Researcher: A helical tryptophan sits at the heart of this site on CwlK, a peptidoglycan L-alanyl-D-glutamate endopeptidase from Bacillota.

The target sequence is: MRDITLCHPRLQKLATELIQKCSAQGLQIKIGETLRTGSEQDTLYAQGRTTPGSIVTNALGSSYSSYHQWGTAFDIYRADGCGAYYDKDGFFSRVGAIGVSIGLEWGGNWKSIVDKPHFQLPDWGSSTSGIKKEFKTPEEFMKTWKEEEKVVEGWQKDVNSWWYQNFSNLLIYRGKMFFF

The starting minibinder is: MLSRRERRELKREVKKLIKKAAKYIKKVKKKYKIDDVPPLKRYVRFLIARQGLSLDLVDEVFD

Predicted starting complex, target first:
């Protein structure tokens, strides 16, 4: 599915930030796939195995091993008219660096199957083993999203404010750093 | 581009801030009576990642 509003609330904010920061650097992107069903995941698994194309995943839908199934991942595509996946000029690596700079994990840094369009929340690590252990299924995980408002207004708000007050002078950019 | 001196100063500042964060997180756990640490640890991991810092630093905050 291509609807970011179906995703985790923090991922939605980061997707908006990614688009805005990319646009500020002349990089035009759009959000592609977001939430994925187990059936859709099985279709991707078949590619390069029982259907034509390149292998794009090692995970069946029933294993819940894609963060797309958990609503904590999205893909992007190029939207400047050069072609959705044109990358001879290093476009996706530039987008990837911006995504990492705002706290996303980028599939272009992966060692096994590289996935340059892909971004995800880093919270449970690169694999879904941690989120599965805690919540069992994506459906159970999604039930927790409404309760996050209490967390956001409680300790998360305090930690966020304290962190920005104390770490605001620490800037890390590609090729340049500033001290306040 | 950072000089060798500037990189050393940055490393010292990061170490100082992480120690300060560890003390603060202990206060947060007491203030909010947090018995289940994983949600708090995951949020700190997100903040460290967003700052461009090594994720190895997460454990130092929760020492």
């Amino acid at each position: 599915m291509r609807d970011i509003t179906l995703c985790h609330p923090r991922l939605q904010k980061l997707a908006t930030e990614l688009i805005q920061k990319c646009s500020a650097q002349g990089l035009q992107i759009k959000i592609g796939e977001t939430l994925r069903t187990g059936s859709e995941q099985d279709t991707l698994y078949a590619q390069g195995r029982t259907t034509p194309g390149s292998i794009v995943t090692n995970a069946l839908g029933s294993s819940y091993s894609s963060y797309h199934q958990w609503g904590t991942a999205f893909d992007i595509y190029r939207a400047d008219g050069c072609g959705a996946y044109y990358d001879k000029d290093g476009f996706f690596s530039r987008v990837g660096a911006i995504g990492v700079s705002i706290g996303l994990e980028w599939g272009g840094n992966w060692k096994s199957i590289v996935d340059k369009p892909h971004f995800q929340l880093p919270d449970w690590g690169s694999s879904t083993s941690g989120i599965k252990k805690e919540f069992k299924t994506p459906e159970e995980f999604m039930k927790t999203w409404k309760e996050e408002e209490k967390v956001v207004e409680g300790w998360q708000k305090d930690v966020n404010s304290w962190w920005y007050q104390n770490f605001s002078n620490l800037l890390i950019y590609r090729g340049k750093m500033f001290f306040f | 581009m950072l000089s060798r001196r500037e990189r050393r100063e940055l490393k010292r500042e990061v170490k100082k801030l992480i120690k300060k964060a560890a003390k603060y997180i202990k206060k947060v756990k007491k203030k909010y009576k947090i018995d289940d640490v994983p949600p708090l640890k995951r949020y700190v991991r997100f903040l460290i990642a967003r700052q461009g810092l090594s994720l190895d630093l997460v454990d130092e905050v929760f020492d």

How do they meet?

Modeller: That tryptophan, W163, lies against the binder's second helix, while the first helix follows target residues including D158, V159, W162 and L170. All structures and binding effects here are computed estimates, with no experimental test behind them.

Researcher: Binder L40, in the second helix, rests on target W155. What does L40Y do?

Modeller: The calculation strongly disfavors it, and no reliable pose emerges. Tyrosine may be too bulky for the space beside that tryptophan.

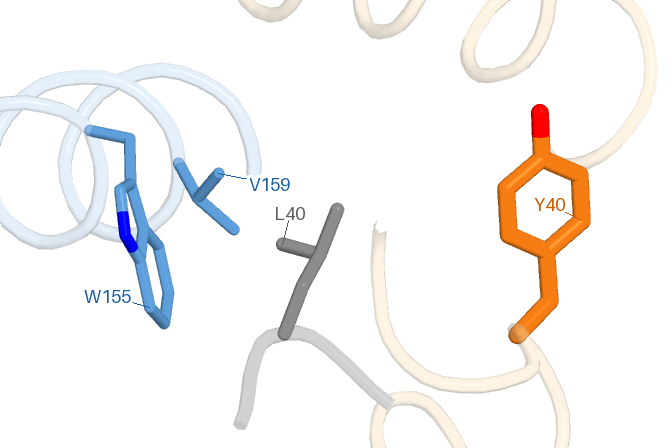
L40Y overlaid on the earlier pose, with the old side chain gray, the new one orange, and target W155 and V159 blue. Throughout, dashed lines are the polar contacts of just the one model drawn; the text counts only contacts that most of the models share.

Researcher: And A21M, where the first helix meets target W162?

Modeller: It is disfavored. The binder's placement becomes uncertain, so a poor fit for flexible methionine is only a guess.

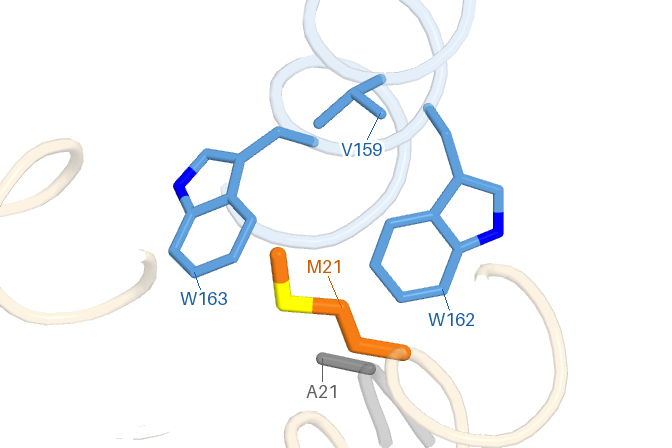
A21M overlaid on the earlier pose, beside target V159, W162 and W163.

Researcher: E9A and F46Y change helical positions with no steady target contact. How does the pair fare?

Modeller: It is heavily disfavored. With no dependable pose, contacts offer no explanation, and neither mutation can be singled out.

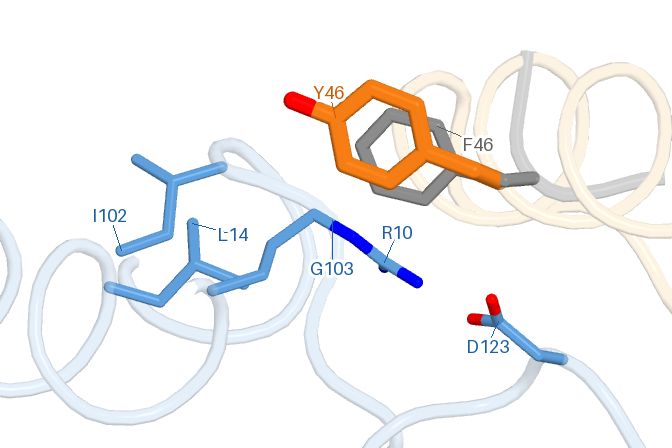
F46Y near target R10, I102 and D123.

Researcher: Binder I48 touches target W163, and L53, in the following loop, touches target L170. What about I48Y with L53M?

Modeller: The calculation disfavors them by a wide margin and leaves the docking unresolved. Reshaping these hydrophobic side chains may spoil their fit.

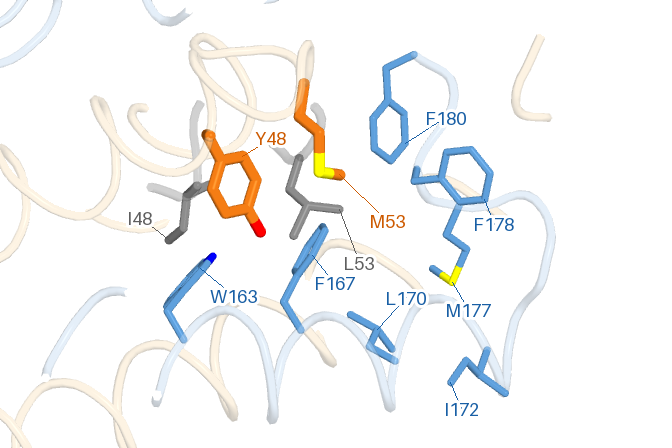
I48Y and L53M near target W163, F167 and L170.

Researcher: What of R42K, at a second-helix arginine that grazes target D123?

Modeller: Strongly disfavored, with no trustworthy pose. The charge is preserved, so arginine's reach or hydrogen bonding may matter.

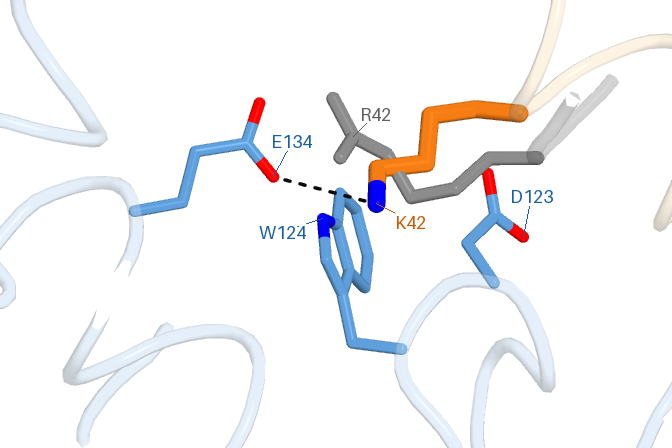
R42K near target D123, W124 and E134.

Researcher: L2A trims a loop residue that brushes target M177 and F179. What happens?

Modeller: This variant is sharply disfavored and cannot be placed reliably. Such faint original contacts do not explain that.

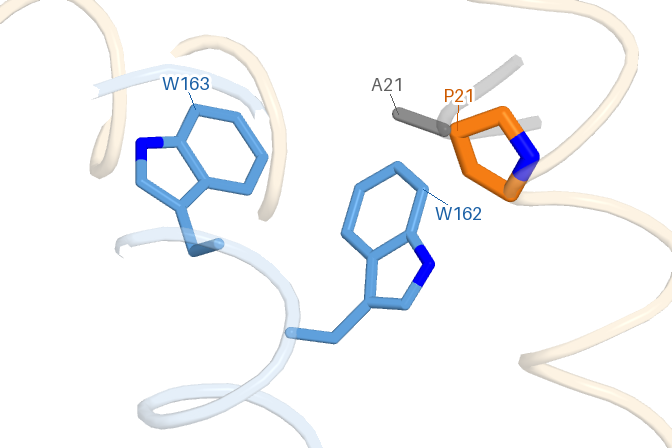
A21P overlaid on the earlier pose, beside target W162 and W163.

Researcher: Before moving on, what about A21P, which precedes L2A and replaces the alanine against target W162?

Modeller: The calculation strongly disfavors it, finding no settled pose. Proline lacks a backbone hydrogen-bond donor and probably disrupts the first helix. After A21P and then L2A, the starting design remains the incumbent.

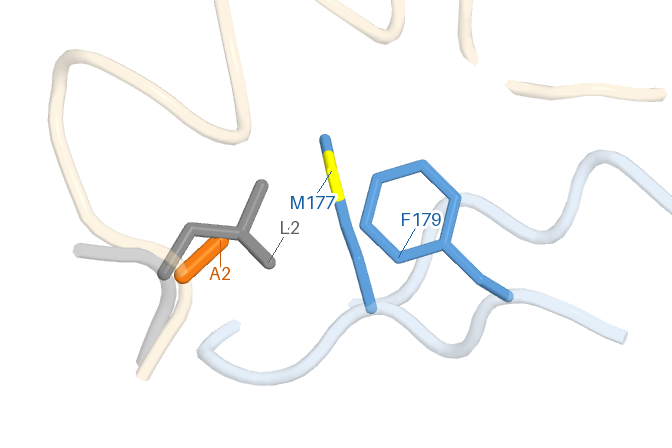
L2A overlaid on the earlier pose, beside target M177 and F179.

Researcher: Binder P38, early in the second helix, has no steady target partner. How does P38K do?

Modeller: It is strongly favored and becomes the incumbent. The lysine only skims target E134, but binder L17 gains target W162 and W163, and binder E9 hydrogen-bonds to target Y173. Binder K20 and Q51 lose hydrogen bonds. Removing proline may let the helices settle differently.

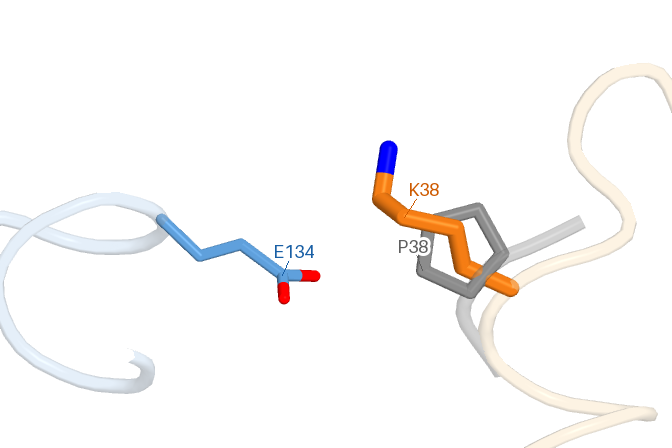
P38K beside target E134.

Researcher: Binder F46 now rests on target R10, L14, G103 and P122, and binder A21 still meets target W162. What about A21F with F46R?

Modeller: The calculation favors the pair, and both join P38K in the incumbent. Binder F21 spreads across target V159, W162 and W163, while binder R46 forms a salt bridge with target D123, despite the positive target R10 nearby. Broader packing, charge pairing or both could be responsible.

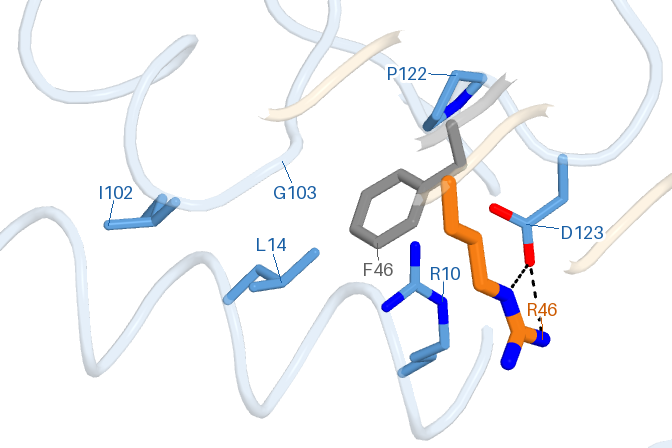
F46R among target R10, L14, P122 and D123.

Researcher: Binder Y24 hydrogen-bonds to the backbone of target D158 and lies against target V159 and W162; binder P39 grazes target W155. And Y24F with P39F?

Modeller: The calculation is about neutral, so the incumbent stays. Binder F24 keeps the packing without the hydrogen bond, and F39 still makes only glancing contact. The ring may matter more than the hydroxyl, though a new salt bridge from binder R46 to target E149 could compensate.

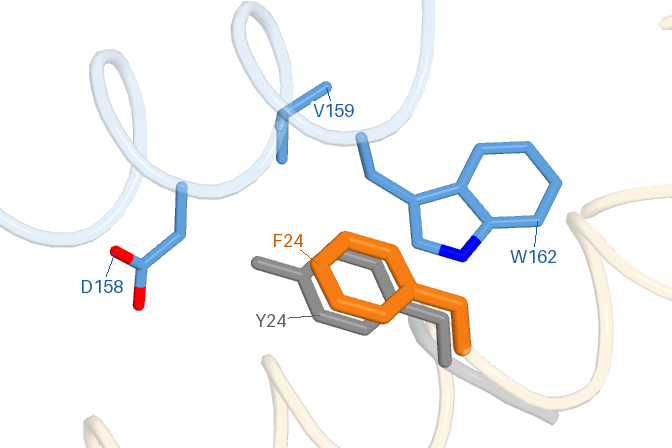
Y24F beside target D158, V159 and W162.

Researcher: Binder R45 lies against target D123 and W124, hydrogen-bonding to the aspartate's backbone. What does R45M do?

Modeller: It is disfavored by the calculation. Methionine touches target D123 and G125, but its side chain cannot donate that hydrogen bond, which is the likely cost.

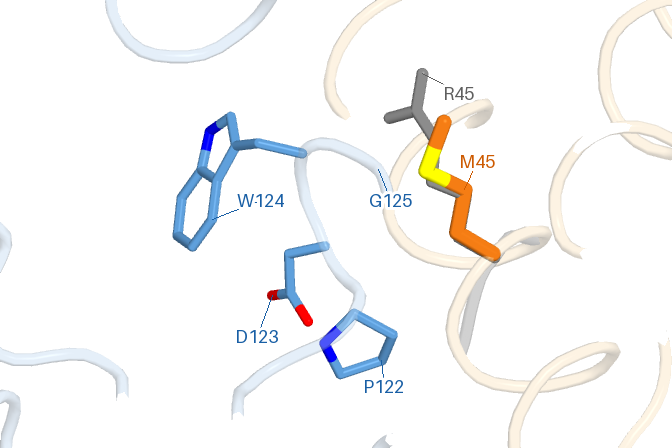
R45M beside target D123, W124 and G125.

Researcher: Suppose Y24S and R45E come together, changing those partners of target D158 and D123?

Modeller: They are strongly disfavored, and the pose shifts. Serine keeps only target W162, and glutamate has no steady contact. Lost ring packing and repulsion from target D123 are both plausible causes.

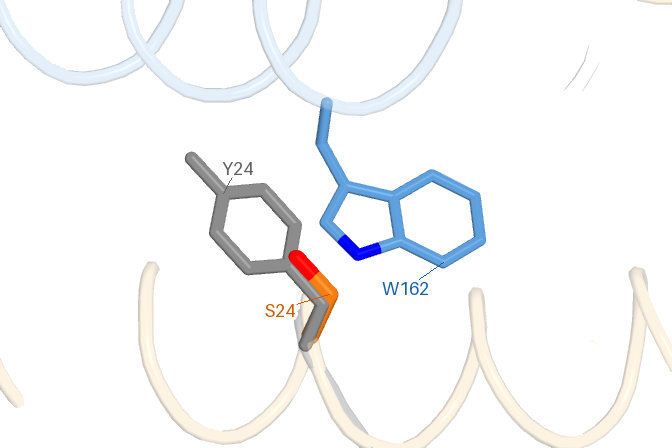
Y24S beside target W162, with the old binder overlaid on the new pose.

Researcher: In the incumbent, R42 contacts target D123 and W124 and forms a salt bridge with target E134. How about R42N?

Modeller: The calculation disfavors it heavily. Asparagine holds no steady contact, and binder R50 lets go of target I102. A short, neutral side chain presumably cannot span this acidic patch.

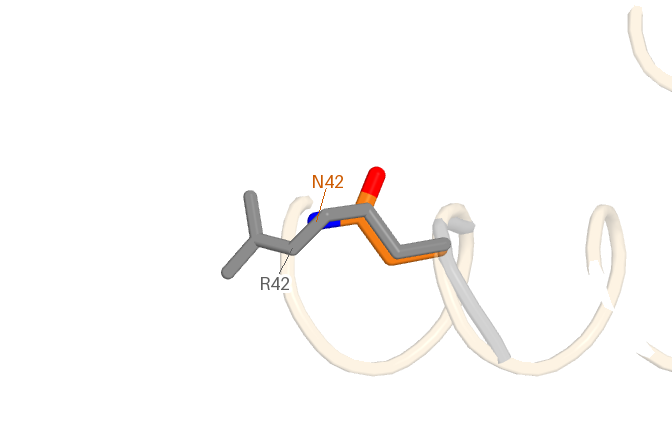
R42N, with the old binder overlaid on the new pose.

Researcher: R46Y replaces the salt-bridge partner of target D123, and Q51V changes a residue against target W163 and F167. What is their joint effect?

Modeller: The variant is disfavored by a large margin. Tyrosine finds no stable partner, and valine retains only target F167. Either loss could contribute.

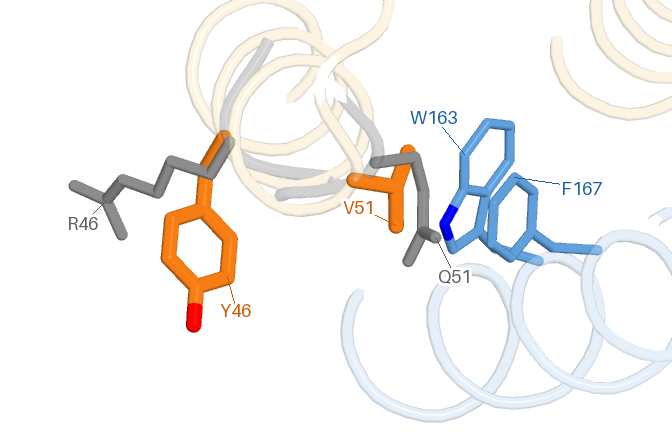
Q51V and R46Y with target W163 and F167, the old binder overlaid on the new pose.

Researcher: And R46H alone, at that position beside target R10 and D123?

Modeller: It is strongly disfavored. Histidine hydrogen-bonds to target R10 but gives up the salt bridge, suggesting that reaching target D123 outweighs relief from the neighboring positive charge.

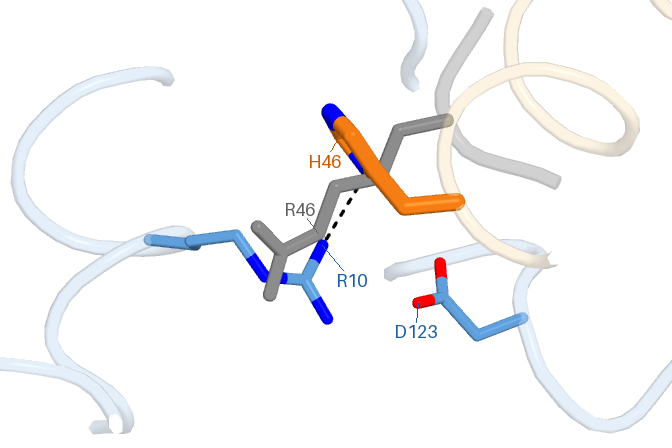
R46H beside target R10 and D123.

Researcher: Binder L2 now touches target F178, and L55, in the third helix, touches target P122 and G125. What about L2F with L55E?

Modeller: The calculation sharply disfavors them. Phenylalanine moves to target K176. Glutamate hydrogen-bonds to target S126 but approaches target E105, so repulsion may contribute, though neither mutation is isolated.

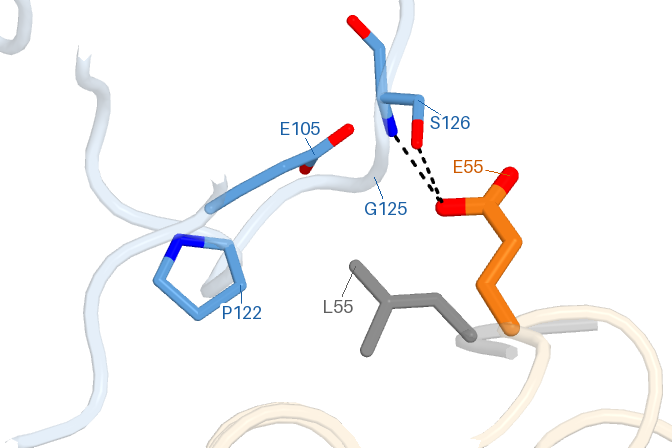
L55E near target E105, P122, G125 and S126.

Researcher: What does F21R do to the packing on target V159, W162 and W163?

Modeller: It is heavily disfavored. Arginine keeps the tryptophans but loses the valine, and binder L17 slips off target W162 and N166. This hydrophobic patch probably suits a rigid ring better than a flexible, charged chain.

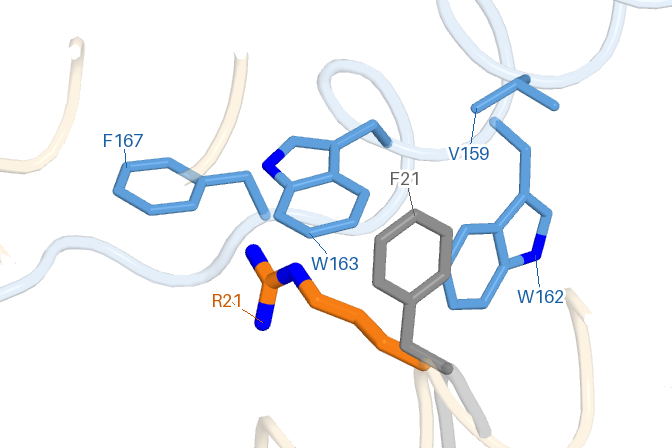
F21R among target V159, W162, W163 and F167.

Researcher: Binder R46 pairs with target D123, and its neighbor L47 rests on target W163 and Y164. How do R46K and L47V fare?

Modeller: Together they are strongly disfavored by the calculation. Lysine stays near target R10 without the salt bridge, and valine loses target Y164. Both replacements may simply be too short.

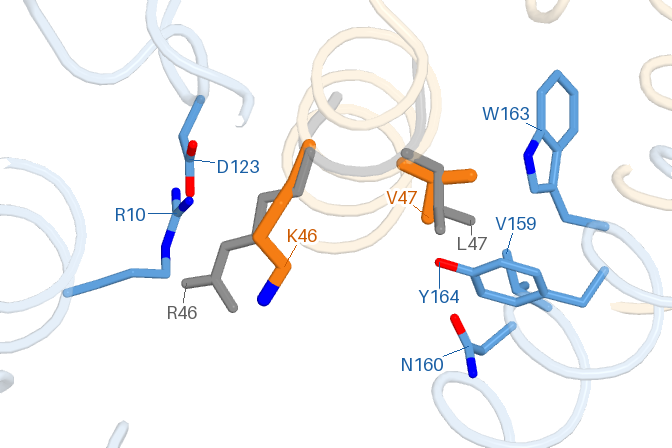
R46K and L47V near target R10, D123, W163 and Y164.

Researcher: Which design stands best overall?

Modeller: The incumbent carrying P38K, A21F and F46R, which the calculation strongly favors over the start and places with confidence.

Its sequence is: MLSRRERRELKREVKKLIKKFAKYIKKVKKKYKIDDVKPLKRYVRRLIARQGLSLDLVDEVFD

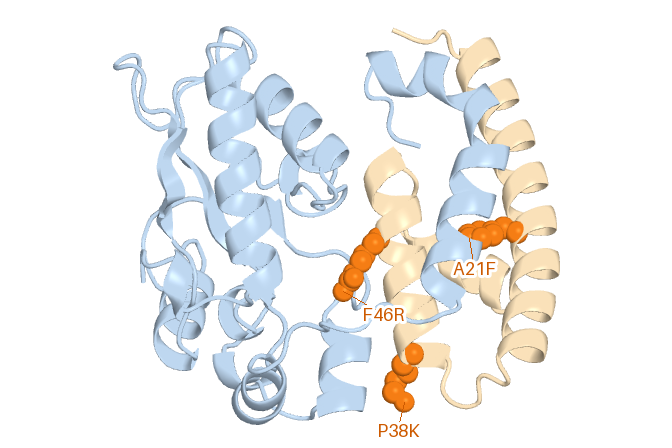
The final complex, target pale blue and binder pale orange, with P38K, A21F and F46R as orange spheres.

Researcher: So what does this target want from a binder?

Modeller: The predictions favor hydrophobic cover over target W155, V159, W162 and W163, supplied by rings at binder positions 21, 24, 32 and 43 and aliphatic side chains at 17, 40, 47 and 48. Around target D123 and E134, they favor arginines at binder positions 42, 45 and 46, apparently for reach and hydrogen bonding as well as charge. Lysine is preferred to proline at binder position 38.

They argue against proline, methionine or arginine at binder position 21, tyrosine at 40, and shorter substitutes for those interface arginines. Less certainly, since the evidence comes from paired mutations, they also discourage removing the ring at 24 or placing acidic side chains near target D123 and E105.